Shaping a helical binder to a hypothetical Eracentumvirus protein

The site on this target, a hypothetical protein from Eracentumvirus, posed a problem of mixed chemistry. Aromatic and aliphatic side chains lay among amides, hydroxyls and charges, spread over helices, strands and loops. A binder had to cover the nonpolar surface while leaving the polar groups with partners or with access to water. Nothing here was measured: every structure and every effect on binding was a computed prediction.

Target sequence: MKHIATQHIINQYPVSLYLCEPIATCHDEEVYEHGKYYVTCGGEGHYFMKEFEALDAFSTLVNHQQSQVYDMYQIYKLRHSDTLYAIKERKIYKWDVIARQWQRCKGKVRDIKKHCDLIN

Starting binder, a helical miniprotein of 82 residues: MTDEQIEAFVDEVVAIAAEEGAAAAHPVLNEAYFFSLEDLQRVRRALERRLEAGEHAEEIRLLLFLHGKRINNSIAQRRARR

The two are predicted to dock like this:
Amino acid sequence: MKHIATQHIINQYPVSLYLCEPIATCHDEEVYEHGKYYVTCGGEGHYFMKEFEALDAFSTLVNHQQSQVYDMYQIYKLRHSDTLYAIKERKIYKWDVIARQWQRCKGKVRDIKKHCDLIN
Amino acid sequence: MTDEQIEAFVDEVVAIAAEEGAAAAHPVLNEAYFFSLEDLQRVRRALERRLEAGEHAEEIRLLLFLHGKRINNSIAQRRARR
Repeated sequence: MKHIATQHIINQYPVSLYLCEPIATCHDEEVYEHGKYYVTCGGEGHYFMKEFEALDAFSTLVNHQQSQVYDMYQIYKLRHSDTLYAIKERKIYKWDVIARQWQRCKGKVRDIKKHCDLIN
Repeated sequence: MTDEQIEAFVDEVVAIAAEEGAAAAHPVLNEAYFFSLEDLQRVRRALERRLEAGEHAEEIRLLLFLHGKRINNSIAQRRARR
């Protein structure tokens, strides 16, 4: 399997998308045991033949997890910047643009609330 | 966001999609989940302009599909908070 994408959301199982290996080629068409694409989350997965179907499934799972973050965390955006924080209780996460993941970060909730706008 | 920031974001997403496929660009596109509704629509319109230009049409069509789902989910989430 070739890894295409993974989206990792705070305290959620990562959602991953893979391109599967064909088992044969017949008349210039690749043959797959289960499907060409594999979408998985939390030890469960589904195969798809069409890229569109796989992307729809991948996006649906990711959007569901993002919605849970939106519901469970306060999301703050630093003014005049694309910097994002997610806060629950006293735990602070910062969106890491390079890793494209939420990363636990140090700081005071008071300071974030002072300099950022709540967006949810 | 400024127009320059919107275009830079769209440039990055399209470049990854063209080089590695729309699925590989999804995590970058997903950063827009927390954009304002206005900025989400600006991204959509920028993608539509790139589609009309003709390059990477299949990849951009997939990006527009994914972004549309993003916009719809964001609208639903905001209504639930009211």

Each variant was made from the running best, initially the starting binder, and compared with it. All mutations were in the binder.

The first variant carried F34Y, in helix 2, where the phenylalanine lay against target Y70, I75, L84 and W102. This binder was predicted to bind about as strongly as the running best, which stayed unchanged. The tyrosine kept all four neighbors and added target Q66, while binder A23 left target L55 and binder Q77 lost a hydrogen bond to target S67. The hydroxyl was apparently tolerated without benefit.

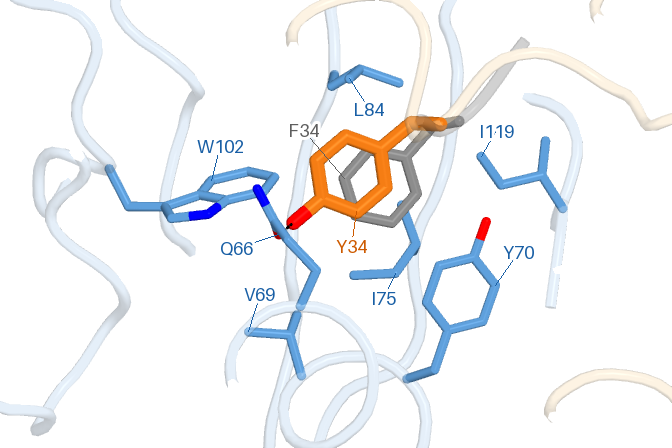
F34Y beside target Y70, I75, L84 and W102, with the old side chain gray, the new one orange and target residues blue. Here and below, any dashes link polar atoms that lie close in one sampled model; the text follows the consensus of the predictions, so the two can differ.

Y33Q replaced the adjacent tyrosine, which rested on target Q66 and Y70. Predicted binding after this mutation was much stronger, and the variant became the running best. The glutamine stayed against target Q66 and hydrogen-bonded to it, while its backbone bonded to target Y70. Binder F34 also reached target W95, although binder E12 and V28 lost touch with target R100. An amide, able to both donate and accept hydrogen bonds, probably suited this polar spot better than a bulky ring.

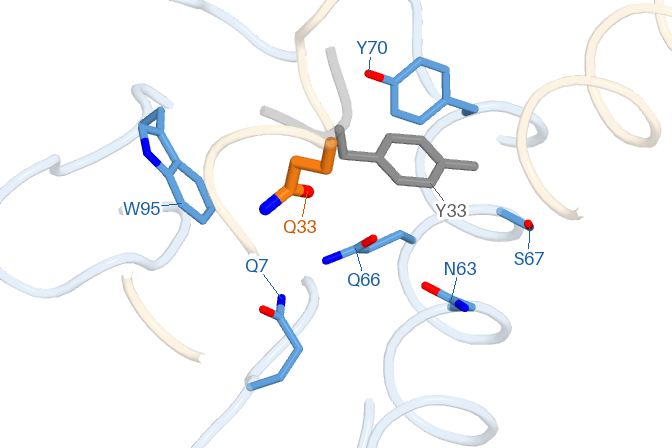
Y33Q with target N63, Q66, S67 and Y70.

H26F/I75P changed a helix 2 histidine that touched target F58 and a helix 5 isoleucine with no stable partner. For this variant, the modelled interface bound worse, and the pair was set aside. F26 spread over target F58, S59 and V62, and P75 met target Y70 and N120, while binder Q77 came away from target S67 and Y70. The contact changes ran both ways and did not clearly explain the decline.

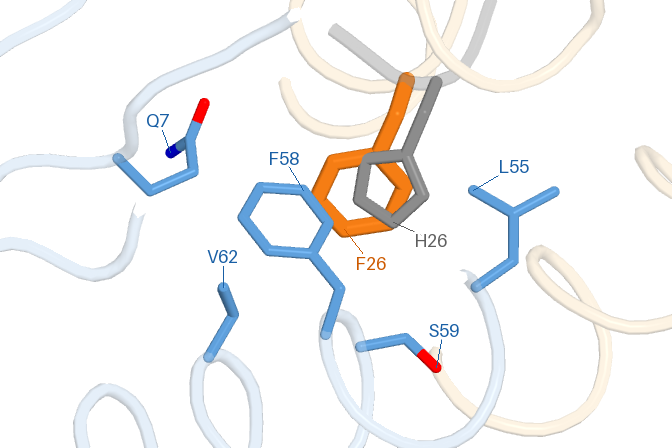
H26F with target F58, S59 and V62.

F34Y/L66I altered the phenylalanine, now among target L84, W95 and W102, and a helix 4 leucine lying on target L55. With these mutations, the binder was expected to bind far worse, and neither was kept. Y34 hydrogen-bonded to target W102 but left W95, and I66 only grazed target S59. Since F34Y alone had been neutral, the lost leucine contact was the likelier cause, though that earlier comparison preceded Y33Q.

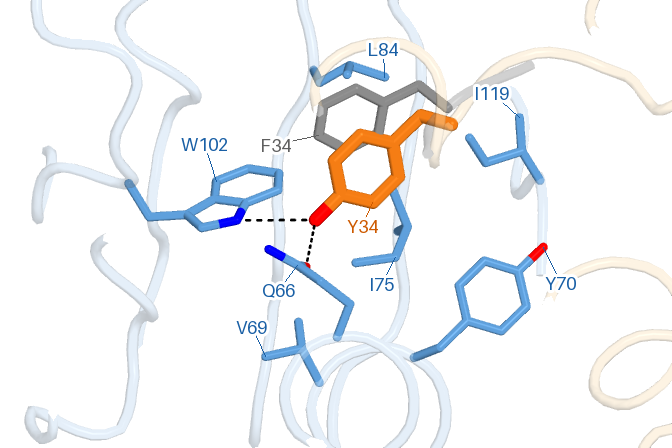
F34Y with target Y70, L84 and W102.

N73L removed a helix 4 asparagine that touched target N63 and hydrogen-bonded to its backbone and to target S67. The resulting binder was predicted to match the running best and was not adopted. Leucine kept the contact with target N63 without either bond, suggesting that those bonds added little once the cost of displacing water was paid.

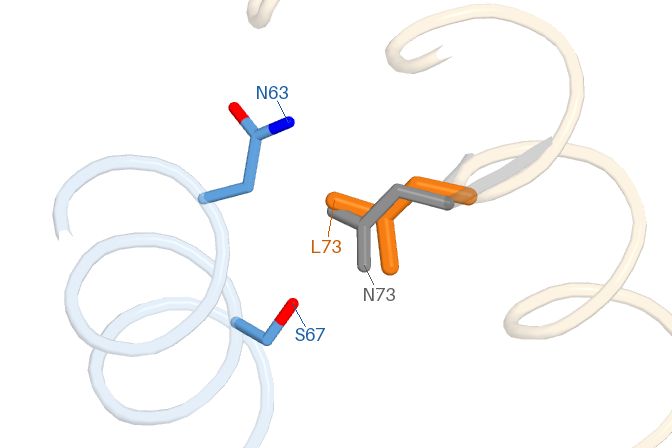
N73L with target N63 and S67.

H26F/R70I again replaced the histidine next to target F58, this time along with a helix 4 arginine that hydrogen-bonded to target Q66. Computed binding was stronger, and both mutations entered the running best. F26 covered target F58, S59 and V62, whereas I70 found no lasting partner. Binder E12 and V28 returned to target R100, and binder F34 exchanged target W95 for I75. A nonpolar ring plausibly suited the patch, but H26F had also appeared in a weaker variant, so the gain belonged to the pair.

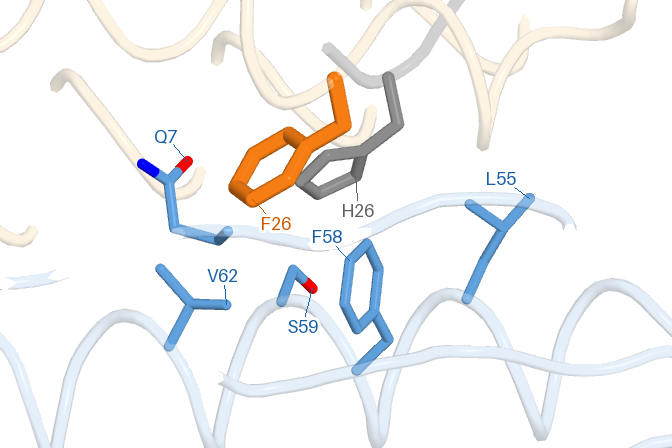
H26F with target L55, F58, S59 and V62.

F34R/L62Q changed the ring nestled among target Y70, I75, L84, W102 and I119, and a helix 4 leucine touching target L55. The modelled interface bound far worse, and the variant was discarded. R34 retained only target Y70 and L84, while Q62 stayed on target L55 and hydrogen-bonded to target E51. Placing a charge in a hydrophobic pocket was the likely penalty, although the two mutations were not separated.

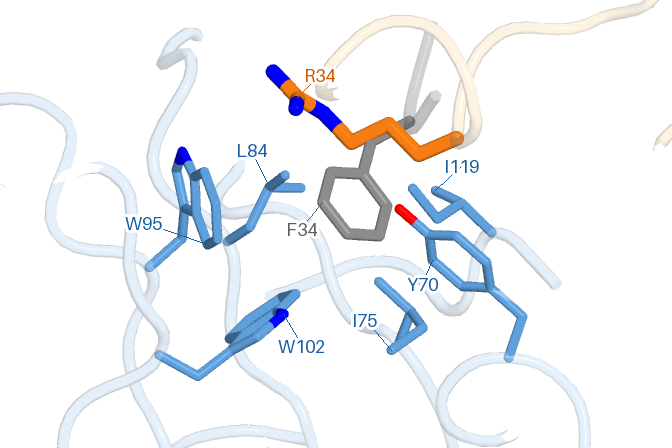
F34R with target Y70, I75, L84, W102 and I119.

F34N/F65K replaced the same ring and a helix 4 phenylalanine that lay across target F52 and D56. So mutated, the binder was expected to bind far worse, and the running best stood. No reliable bound arrangement emerged, so new contacts could not be assigned. Removing aromatic surface from both helices at once may have left too little to seat the binder.

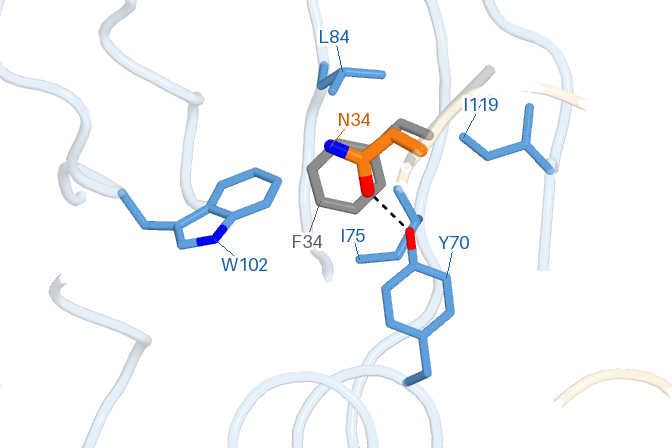
F34N with target Y70, I75, L84, W102 and I119.

P27G/Q33N changed a helix 2 proline resting on target A5 and the glutamine bonded to target Q66. This binder was predicted to bind much more weakly than the running best and was dropped. G27 merely brushed target Q7 and R100. N33 still touched target Q66, but its hydrogen bond went to target N63. The amide may have been too short for its former partner, and glycine may have loosened the helix; either could have contributed.

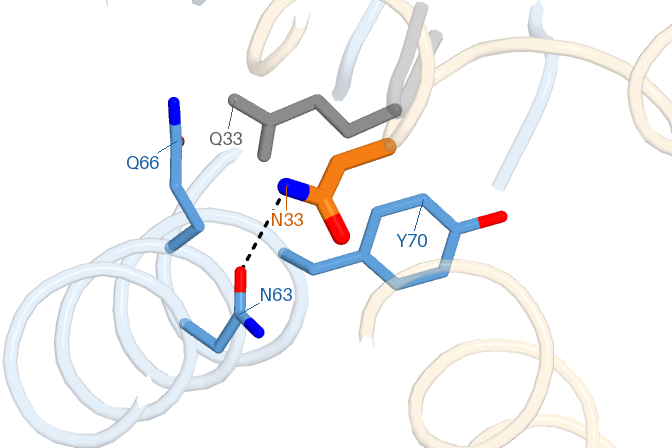
Q33N with target N63, Q66 and Y70.

L62N/I75P exchanged the leucine on target L55 and the helix 5 isoleucine, which still lacked a steady partner. Predicted binding was stronger, and this variant became the running best. N62 remained on target L55, P75 settled against target Y70 and N120, and binder Q33 gained a hydrogen bond to target Y70. Proline restricts the backbone and may have helped position helix 5. Yet I75P had accompanied a decline earlier, so any benefit seemed to depend on context.

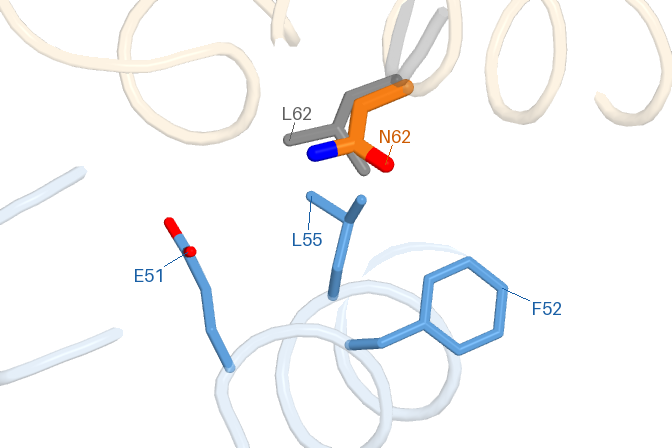
L62N with target E51, F52 and L55.

P27A/R79Q replaced the proline on target A5 and a helix 5 arginine that lay along target I119 and N120 and hydrogen-bonded to the backbone of target L118 and I119. The computed interface bound worse, and the mutations were not retained. A27 scarcely reached target Q7 and R100, and Q79 only skimmed target I119 and N120. Binder N30 and Q33 also lost hydrogen bonds to target Q7 and Q66, respectively. Both smaller side chains gave up contact, so either might have been responsible.

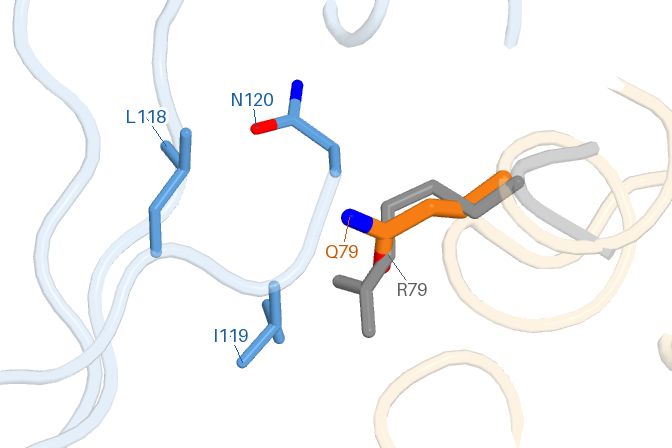
R79Q with target L118, I119 and N120.

N62Y/R79K changed the asparagine beside target L55 and the same backbone-bonded arginine. With this pair, the binder was expected to bind about equally well, leaving the running best in place. Y62 extended across target E51, F52 and L55, while K79 made only glancing contact with target L118 and I119. Either the larger ring offset the lost hydrogen bonds, or neither position mattered greatly.

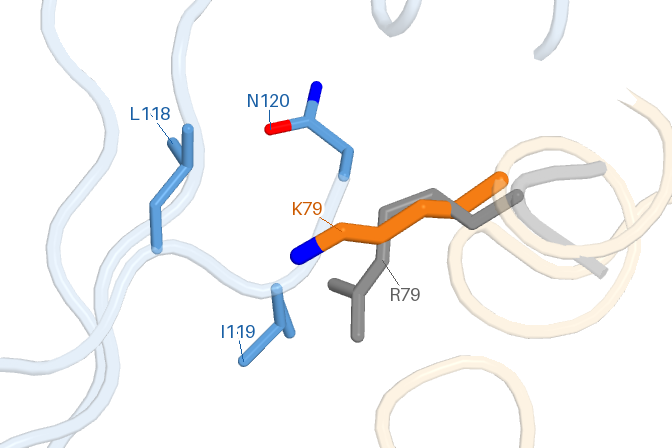
R79K with target L118, I119 and N120.

K69R/R78Q altered a helix 4 lysine that formed a salt bridge with target D56 and hydrogen bonds with target S59, T60 and the D56 backbone, and a helix 5 arginine that bonded to target S67 and leaned on target Y70. The variant was predicted to bind about as strongly as the running best and was not carried forward. R69 reproduced the lysine's network, whereas Q78 made no persistent contact. Either cation apparently served at position 69, and the contacts of R78 seemed dispensable.

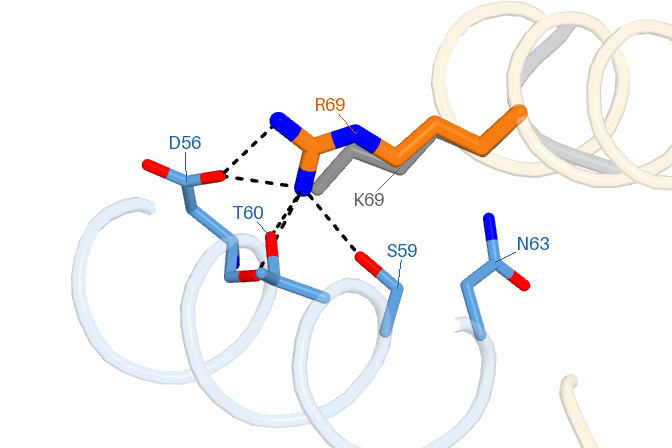
K69R with target D56, S59, T60 and N63.

A24G/R79Y replaced a helix 2 alanine at the fringe of target I4 and A5, and the arginine bonded to the backbone of target L118 and I119. Modelled binding was weaker, so the running best was kept. G24 remained just as peripheral, and Y79 did not engage the target. The lost arginine contacts may have mattered, but the lysine variant had shed most of them without net harm, so glycine's low helix propensity was also a plausible cause.

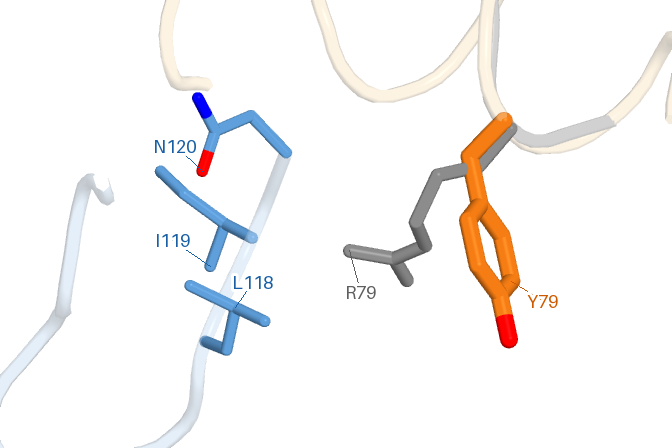
R79Y with target L118, I119 and N120.

N30R/R78I changed a helix 2 asparagine that hydrogen-bonded to both target Q7 and Q66, and the arginine on target S67 and Y70. The predicted interface bound far worse, and the pair was rejected. R30 kept a bond to target Q66 but only pressed against target Q7 and V62, and I78 had no stable partner. Binder P27 left target A5, and binder Q33 lost its bond to target Q66. Because losing the R78 contacts had been tolerated before, crowding by R30 was the likelier explanation.

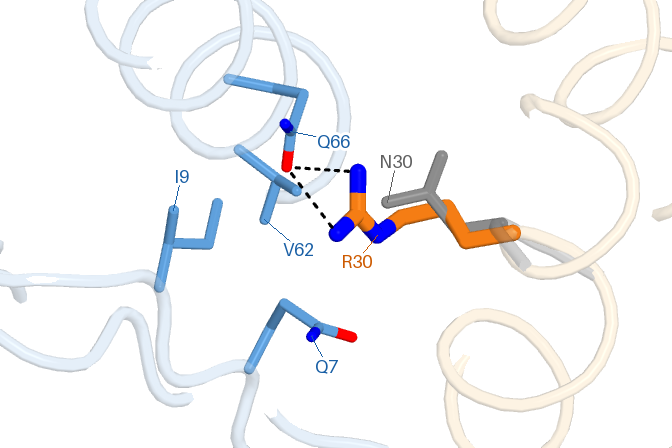
N30R with target Q7, V62 and Q66.

L51Y replaced a helix 3 leucine that had no regular contact with the target. With it, the binder was expected to bind about equally well, and it was not adopted. The tyrosine made no steady contact either, as suited a position outside the interface.

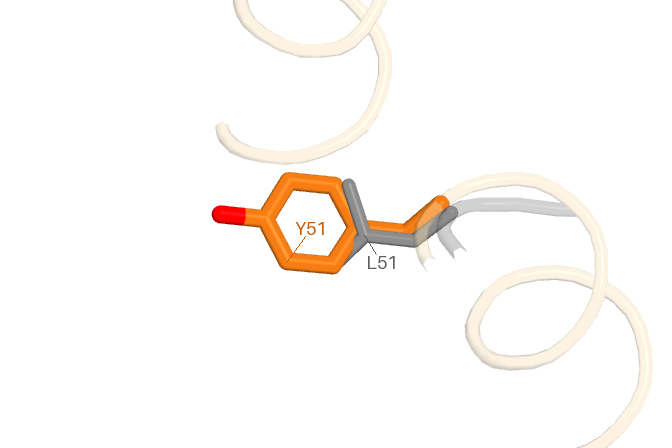
L51Y, with no target residue near enough to be drawn.

The overall best design carried H26F/Y33Q/L62N/R70I/I75P. It had a confidently modelled interface and was predicted to bind far more strongly than the starting binder.

Final sequence: MTDEQIEAFVDEVVAIAAEEGAAAAFPVLNEAQFFSLEDLQRVRRALERRLEAGEHAEEIRNLLFLHGKIINNSPAQRRARR

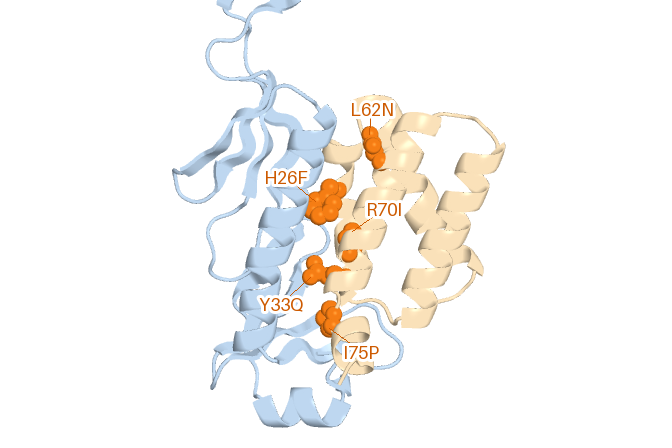
The whole final complex, with the target pale blue, the binder pale orange and side chains that differ from the start as orange spheres.

The predictions favored a binder that matched this site patch by patch. The clearest preference was for glutamine over tyrosine at binder position 33, facing target Q66 and Y70, with the compact N30 nearby bridging target Q7 and Q66. Nonpolar contact came from binder F34 among target I75, L84, W102 and I119, F26 on target F58 and V62, P27 on target A5, F65 on target F52, and L66 on target L55. Lysine or arginine at binder position 69 complemented target D56, while binder E12 and E31 paired with target R100. Binder P75 and R79 met the target's C-terminal end, though their individual worth was unresolved, and positions 51, 62 and 73 appeared permissive.

The predictions disfavored variants that put a charge or a small polar group at position 34, trimmed P27, shortened Q33, enlarged N30, replaced F65 or L66, or introduced glycine into helix 2. All of these warnings came from paired mutations, so they marked changes to treat with caution without fixing the cost of any single one.